Substitutions in a minibinder against a Hymenobacter STAS/SEC14 domain-containing protein

Target sequence: MTLKFENDTTRIYYDDTIPGLVQVWNGFATGGPLREAHDALLQLQQQYGTAKSLSDLRAMRVIPRTDQQWIQETFFPQALAAGYRAVAIITSEDIFNQTSVKNILLHVGQNDTFQAEYFQDESAARAWLVQLP

Starting binder sequence: MSKKEIRKVLRRLYAPGDGDDERIKEVHDLFRSFMAEGGGNEKDPENKELKDFFQDVYVYLEAKKKEKEKLEKKFFKKN

Folding the sequences together gives this model.
């Protein structure tokens, strides 16, 4: 897979075996850097025509409620309009991150066109993504 | 007091450290217990209020730690 975006907290790769984007999140990603990474994800989804991503949250910390709202209300409507349809999440050991992510996806999960699934390891996450269209 | 000694004192006062990580872990573990005992049931409005409070405290502690780390990187170097 090929690195396409990097900042202090986030790396995004294109992986042609999925095919899709791979997001690796580290630490306390909030505000500007968090939103930059999501804007990059949207641009890459459009550039590569991808509908699927793997989100590795194992080292990610809590997402503040205001950033959760921004992801729900700004990022996801744009990403869904651009064709984003599935994410496999490798869960964080940080229960506050787990709660943050579940809150974000609760509203998106009511959308018939988007699938989110949680995994403990990367191999299972990739297998699930590959079988999706 | 030499500038070197001043820097050591200031670093000690503002450095991120075991105390910060200890408080963050303490809140994390308390929240894990709260959730395991049914705190996730938001039909009880007190549970929703407590979940929000836990998250806000945890975010505050993480933000405080990050600001101390920025200060340490900006002004304090290893000898």
């Amino acid at each position: 897979m090929t690195l396409k975006f990097e900042n202090d907290t986030t790396r995004i790769y294109y992986d042609d075996t999925i095919p899709g984007l791979v997001q690796v999140w580290n630490g306390f990603a909030t505000g500007g850097p968090l939103r930059e990474a999501h804007d990059a994800l949207l641009q890459l989804q459009q550039q590569y025509g991808t509908a699927k991503s793997l989100s590795d949250l194992r080292a990610m910390r809590v997402i503040p409620r205001t950033d959760q709202q921004w992801i729900q209300e700004t990022f996801f409507p744009q990403a869904l309009a651009a064709g984003y349809r599935a994410v496999a999440i490798i869960t964080s050991e940080d229960i506050f991150n787990q709660t943050s992510v579940k809150n974000i996806l609760l509203h998106v999960g009511q959308n018939d066109t988007f699938q989110a699934e949680y995994f403990q390891d990367e191999s299972a996450a990739r297998a699930w993504l590959v079988q999706l269209p | 007091m030499s500038k070197k000694e001043i820097r050591k004192v200031l670093r000690r006062l503002y450095a991120p450290g075991d105390g910060d990580d200890e408080r963050i872990k303490e809140v994390h573990d308390l929240f894990r217990s709260f959730m395991a005992e049914g705190g996730g049931n938001e039909k009880d409005p007190e549970n929703k209020e407590l979940k929000d409070f836990f998250q806000d405290v945890y975010v505050y502690l993480e933000a405080k730690k990050k600001e101390k780390e920025k200060l340490e990187k900006k002004f304090f170097k290893k000898n």

The target is a STAS/SEC14 domain-containing protein from Hymenobacter. Its site combines loop residues F28, R61 to P64, E93 and D94 with helical residues R65, Q68, I95, F96, T99 and S100, placing exposed hydrophobic side chains among charged ones. The 79-residue binder meets this surface with its second and third helices. All structures here are predicted, and every outcome comes from scoring their interfaces rather than from measurement.

The first variant is E62→D, in helix 3 of the binder. E62 lies against target F28 and R61 and forms a salt bridge with R61, close to the like charge of target D94. The variant scores below the starting design and has no reliable pose. Aspartate keeps the charge but is one carbon shorter, so it may reach R61 less easily.

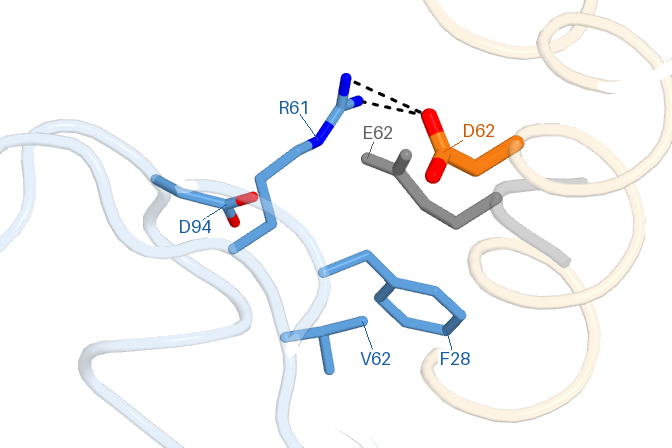
E62→D is shown with the old side chain in gray, the new one in orange, and target F28, R61, V62 and D94 in blue. Here and below, any dashes link polar atoms that lie close in one sampled model; the discussion ignores those that don't recur across predictions.

In helix 2, H28→L replaces a histidine that touches target D94, I95 and F96 and hydrogen bonds to the I95 backbone. The modelled interface holds about level, and the substitution is not kept. Leucine touches only F96. Elsewhere, binder Q55 gains contacts with target V62 and Q68, while binder E62 loses its packing against R61, so the gains and losses may cancel.

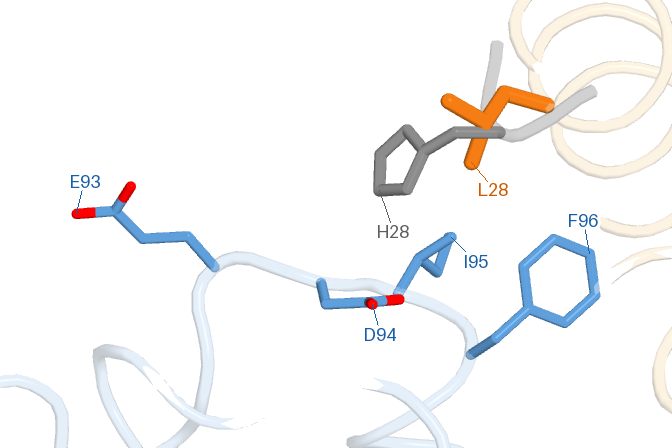
H28→L is shown beside target E93, D94, I95 and F96.

V59→H changes a helix 3 valine that rests on target V62 and P64. This variant is predicted to bind worse than the start, and its placement on the target is uncertain. A larger, polar ring probably suits this small nonpolar patch poorly.

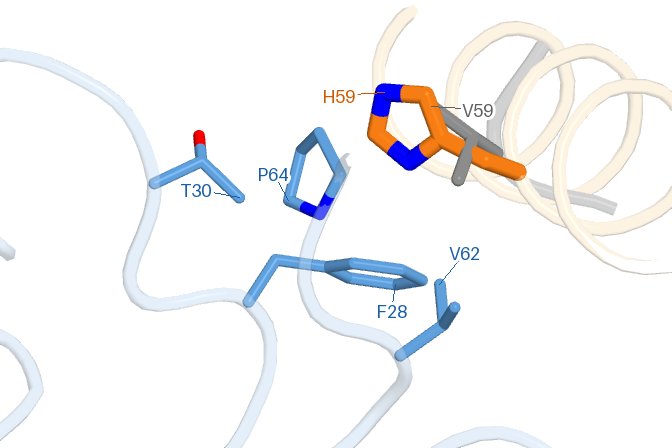
V59→H is shown with target F28, T30, V62 and P64.

One turn earlier in that helix, D56→W replaces an aspartate that forms a salt bridge with target R65. The modelled interface deteriorates, and the starting design remains the current lead. No dependable pose shows where the tryptophan goes, but losing the charge pair is a plausible cost, as is the added bulk.

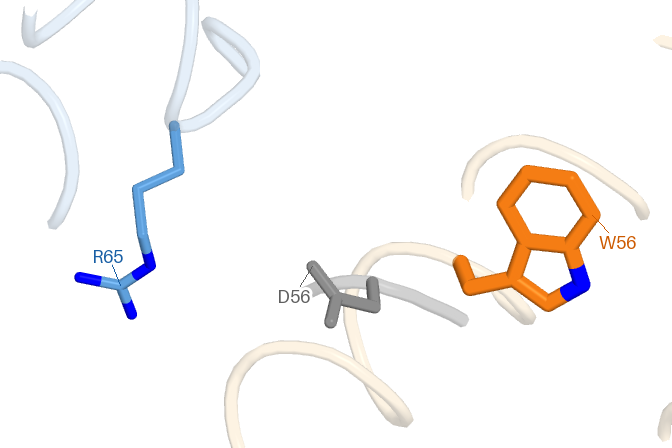
D56→W is shown next to target R65.

M35→L alters a helix 2 methionine that only grazes target I95. The variant scores far above the start and becomes the current lead. Leucine settles against I95, and binder Q55 gains a hydrogen bond to target Q68. Q55 also gives up its bond to the target I63 backbone, and binder H28 loses its packing against D94. A compact hydrophobic side chain, less flexible than methionine, probably covers I95 more steadily.

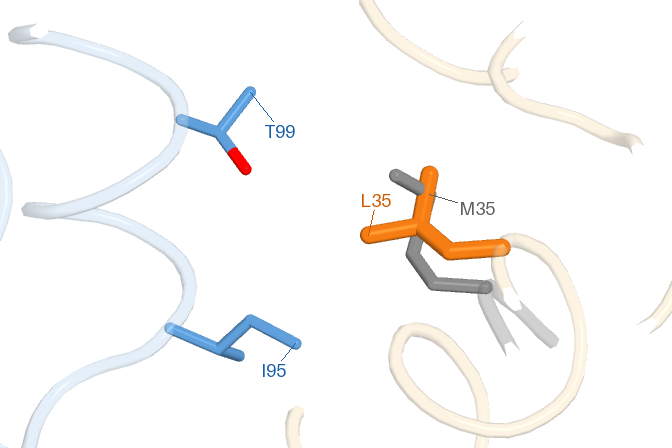
M35→L is shown with target I95 and T99.

With L35 in place, K51→T changes a helix 3 lysine that makes only glancing contact with target T99. The result falls far below the current lead. Threonine brushes T99 just as lightly, so the contacts do not explain the drop. One possibility is that its beta-branched side chain, which is less favorable in helices, unsettles this part of the binder.

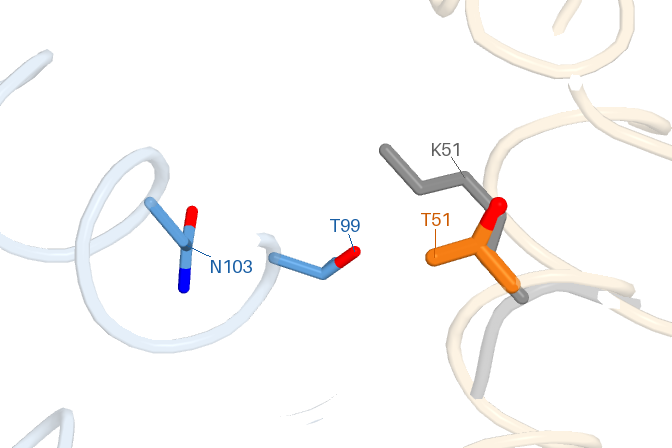
K51→T is shown near target T99 and N103.

F31→V replaces a helix 2 ring that lies against target F96 and T99 in the current lead. Predicted binding is far worse, and no reliable pose emerges. Valine probably leaves much of the space beside F96 unfilled.

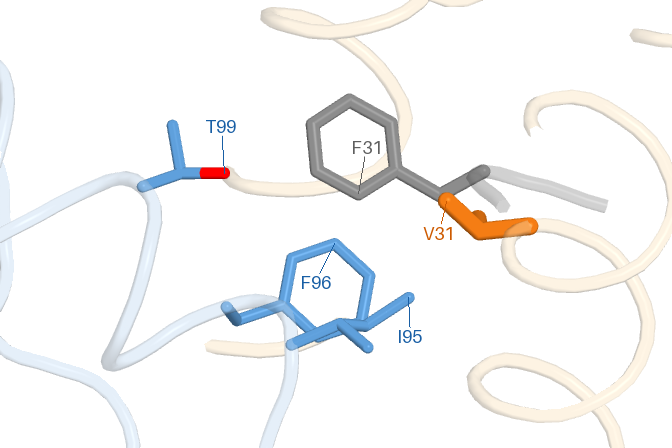
F31→V is shown with target I95, F96 and T99.

At the neighboring binder position, R32→W exchanges an arginine that leans on target I95. The variant scores below the current lead. Tryptophan touches the same residue and finds no new partner, so the contacts leave the decline unexplained.

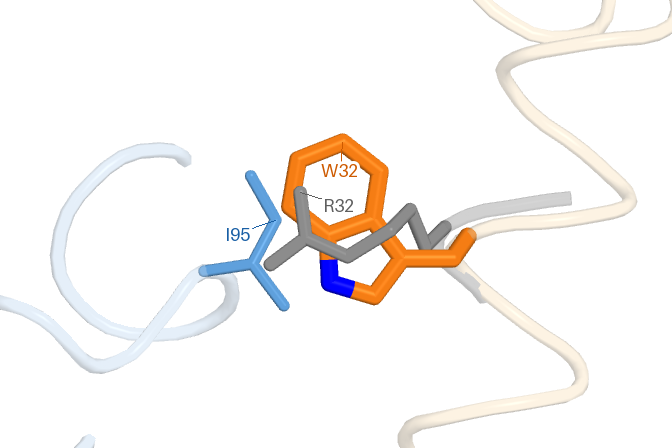
R32→W is shown beside target I95.

F76→L lies near the end of helix 3, where the phenylalanine has no lasting contact with the target. The score is essentially unchanged, and F76 stays. Leucine also makes no lasting contact, as expected for a position away from the interface.

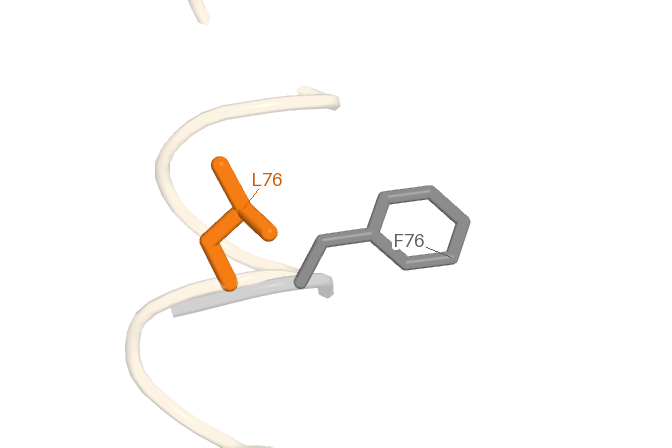
F76→L is shown with the old binder laid onto the new pose and no target residue near enough to draw.

L35→W returns to the binder leucine that covers target I95. The modelled interface deteriorates. Tryptophan reaches both I95 and T99, while binder H28 regains its packing on D94 and binder Q55 switches its hydrogen bond from target Q68 back to the I63 backbone. These shifts restore the pattern seen with methionine, suggesting that the large ring undoes the seating that leucine allows. Touching more of the target does not by itself make a better fit.

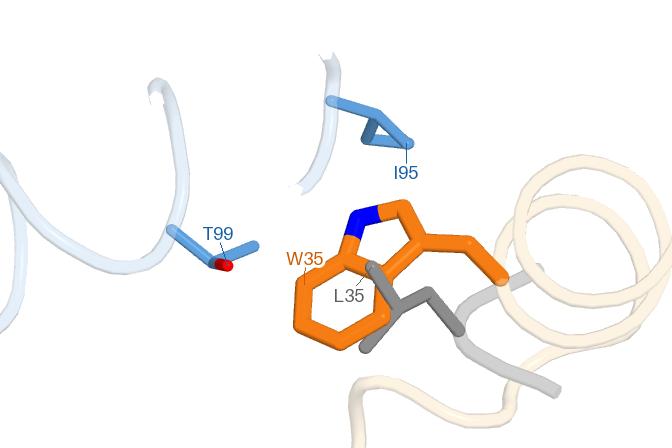
L35→W is shown with target I95 and T99.

F31→L puts leucine in place of the binder ring that meets target F96 and T99. It scores far below the current lead and cannot be placed with confidence. Since both valine and leucine fall well short, hydrophobicity alone seems insufficient here, and the size or flat aromatic face of phenylalanine probably matters.

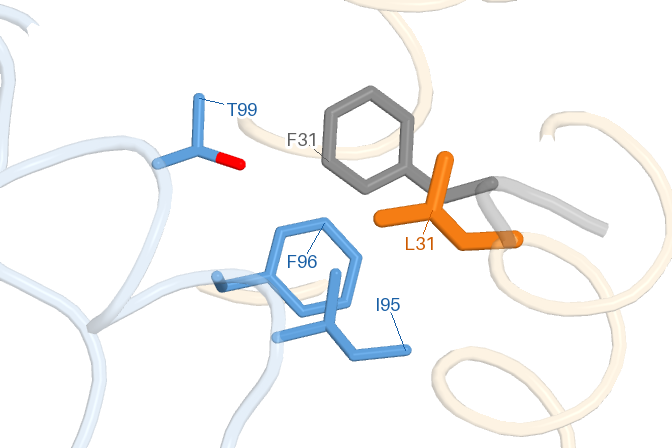
F31→L is shown beside target I95, F96 and T99.

V27→A trims a helix 2 valine that also contacts target F96. The variant is predicted to bind better and becomes the current lead, carrying A27 together with L35. Alanine scarcely reaches F96, while binder K51 gains a hydrogen bond to target N103. The smaller side chain may give the helices room to settle around F96.

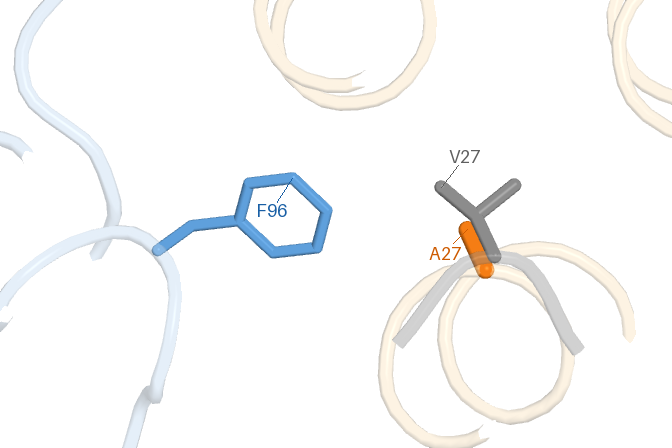
V27→A is shown next to target F96.

H28→E replaces the binder histidine, which now sits against target D94 and I95 and hydrogen bonds to the I95 backbone. This variant scores below the current lead. Glutamate forms a salt bridge with target R61 and touches F96, but it also lies close to the negative charge of D94. The backbone bond disappears, as does the bond from binder K51 to N103. Because uncharged leucine is tolerated here in the starting design, repulsion is a likelier cause than the loss of histidine alone.

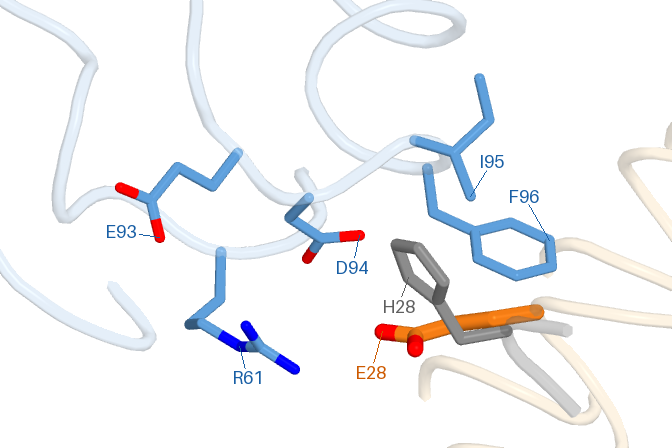
H28→E is shown among target R61, E93, D94, I95 and F96.

K51→H changes the binder lysine that hydrogen bonds to target N103 in the current lead. Predicted binding is about the same, so lysine is retained. Histidine only skims target T99. New hydrogen bonds join binder H28 to the target E93 backbone and the binder D52 backbone to target R65, while binder Q55 loses its bond to Q68. The N103 bond therefore seems replaceable, and the earlier result with threonine may reflect that residue's shape more than a need for positive charge.

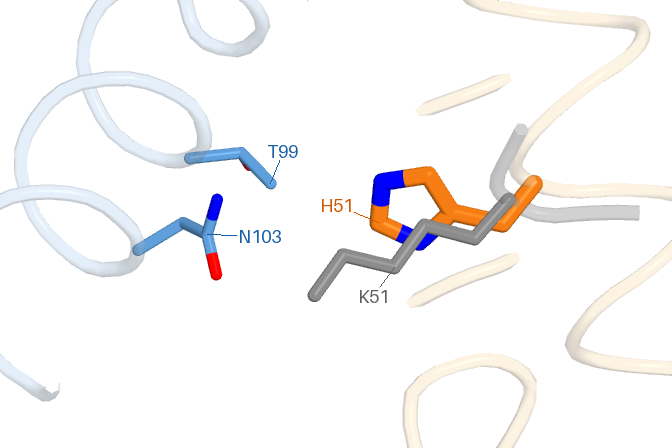
K51→H is shown near target T99 and N103.

Q55→Y replaces a helix 3 glutamine that lies along target R65 and hydrogen bonds to target Q68. The modelled interface improves greatly, and Y55 joins A27 and L35 in the current lead. Tyrosine fits against target V62, R65 and F96, with hydrogen bonds to the backbones of F96 and S100 and to the S100 side chain. Binder H28 gains a bond to the E93 backbone, and binder K51 loses its bond to N103. The likely advantage is that the ring spans both sides of the site while its hydroxyl finds polar partners.

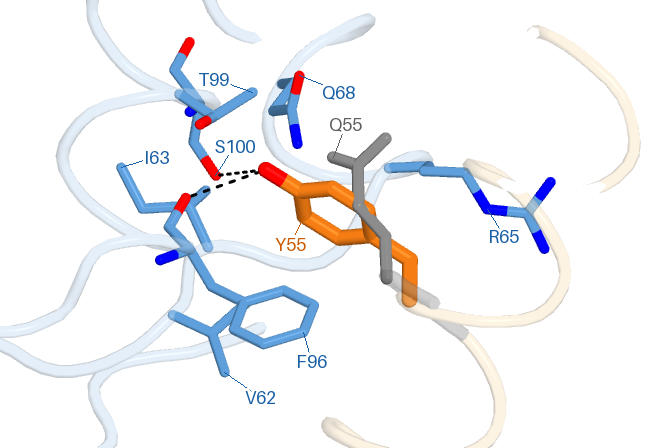
Q55→Y is shown with target residues including V62, R65, Q68, F96 and S100.

D20→V changes an aspartate early in helix 2 that has no consistent partner on the target. The variant scores level with the current lead and is not carried forward. Valine finds no partner either, which suggests that the charge here matters little to the interface.

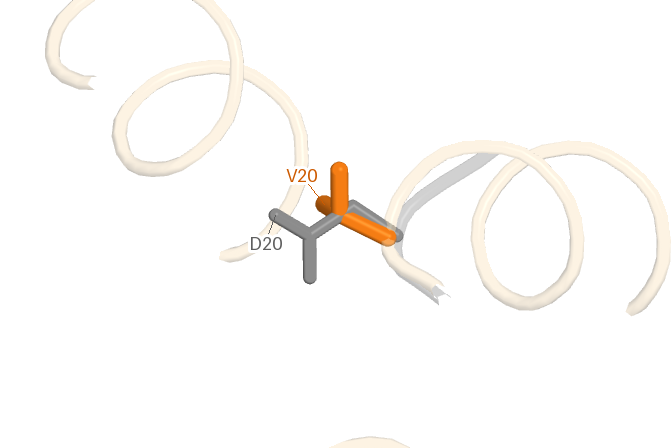
D20→V is shown with no target residue close enough to appear.

One turn along helix 2, I24→K replaces an isoleucine at the edge of contact with target R61. The variant is predicted to bind far worse than the current lead. Lysine makes no stable target contact, binder Y58 loses its hydrogen bond to target D94, and binder A63 loses its packing against target F28. A positive charge near R61, or the loss of hydrophobic support within the binder, may shift helix 3.

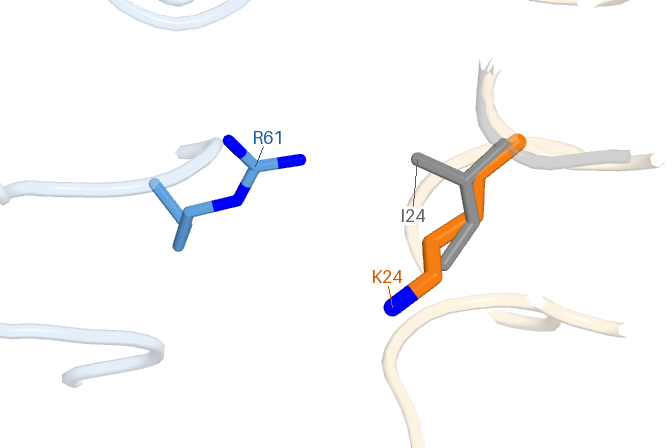
I24→K is shown near target R61.

The best design of the series combines V27→A, M35→L and Q55→Y. It scores far above the start, and its interface is predicted with confidence.

Final binder sequence: MSKKEIRKVLRRLYAPGDGDDERIKEAHDLFRSFLAEGGGNEKDPENKELKDFFYDVYVYLEAKKKEKEKLEKKFFKKN

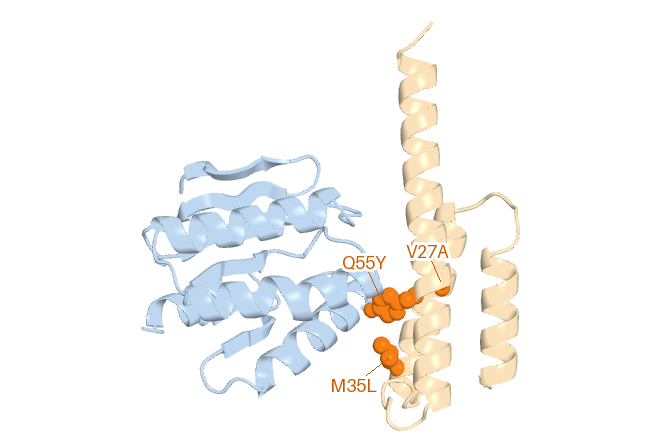
The whole final complex is shown with the target in pale blue, the binder in pale orange, and the side chains that differ from the start as orange spheres.

The predictions favor a closely fitted hydrophobic surface around target I95 and F96. On binder helix 2, that means phenylalanine at 31, leucine rather than methionine or tryptophan at 35, and a small alanine at 27. H28 supplies hydrogen bonds to the target backbone, although leucine scores similarly in the starting design. On helix 3, they favor tyrosine at 55, which combines packing with hydrogen bonds to target F96 and S100. Binder F54 and Y58 also meet F96, and Y58 bonds to target R61 and D94, but neither position is varied here.

Around this core, the favored binder offers acidic D52 and D56 to target R65, a full-length glutamate at 62 to target R61, and a small nonpolar V59 to target V62 and P64. Binder A63 and K66 cover target F28, though they, like D52, are untested. The predictions argue against smaller aliphatic residues at binder position 31, tryptophan at 32, 35 or 56, histidine at 59, aspartate at 62 and threonine at 51. They also disfavor adding glutamate at 28 near target D94, or lysine at 24 near target R61.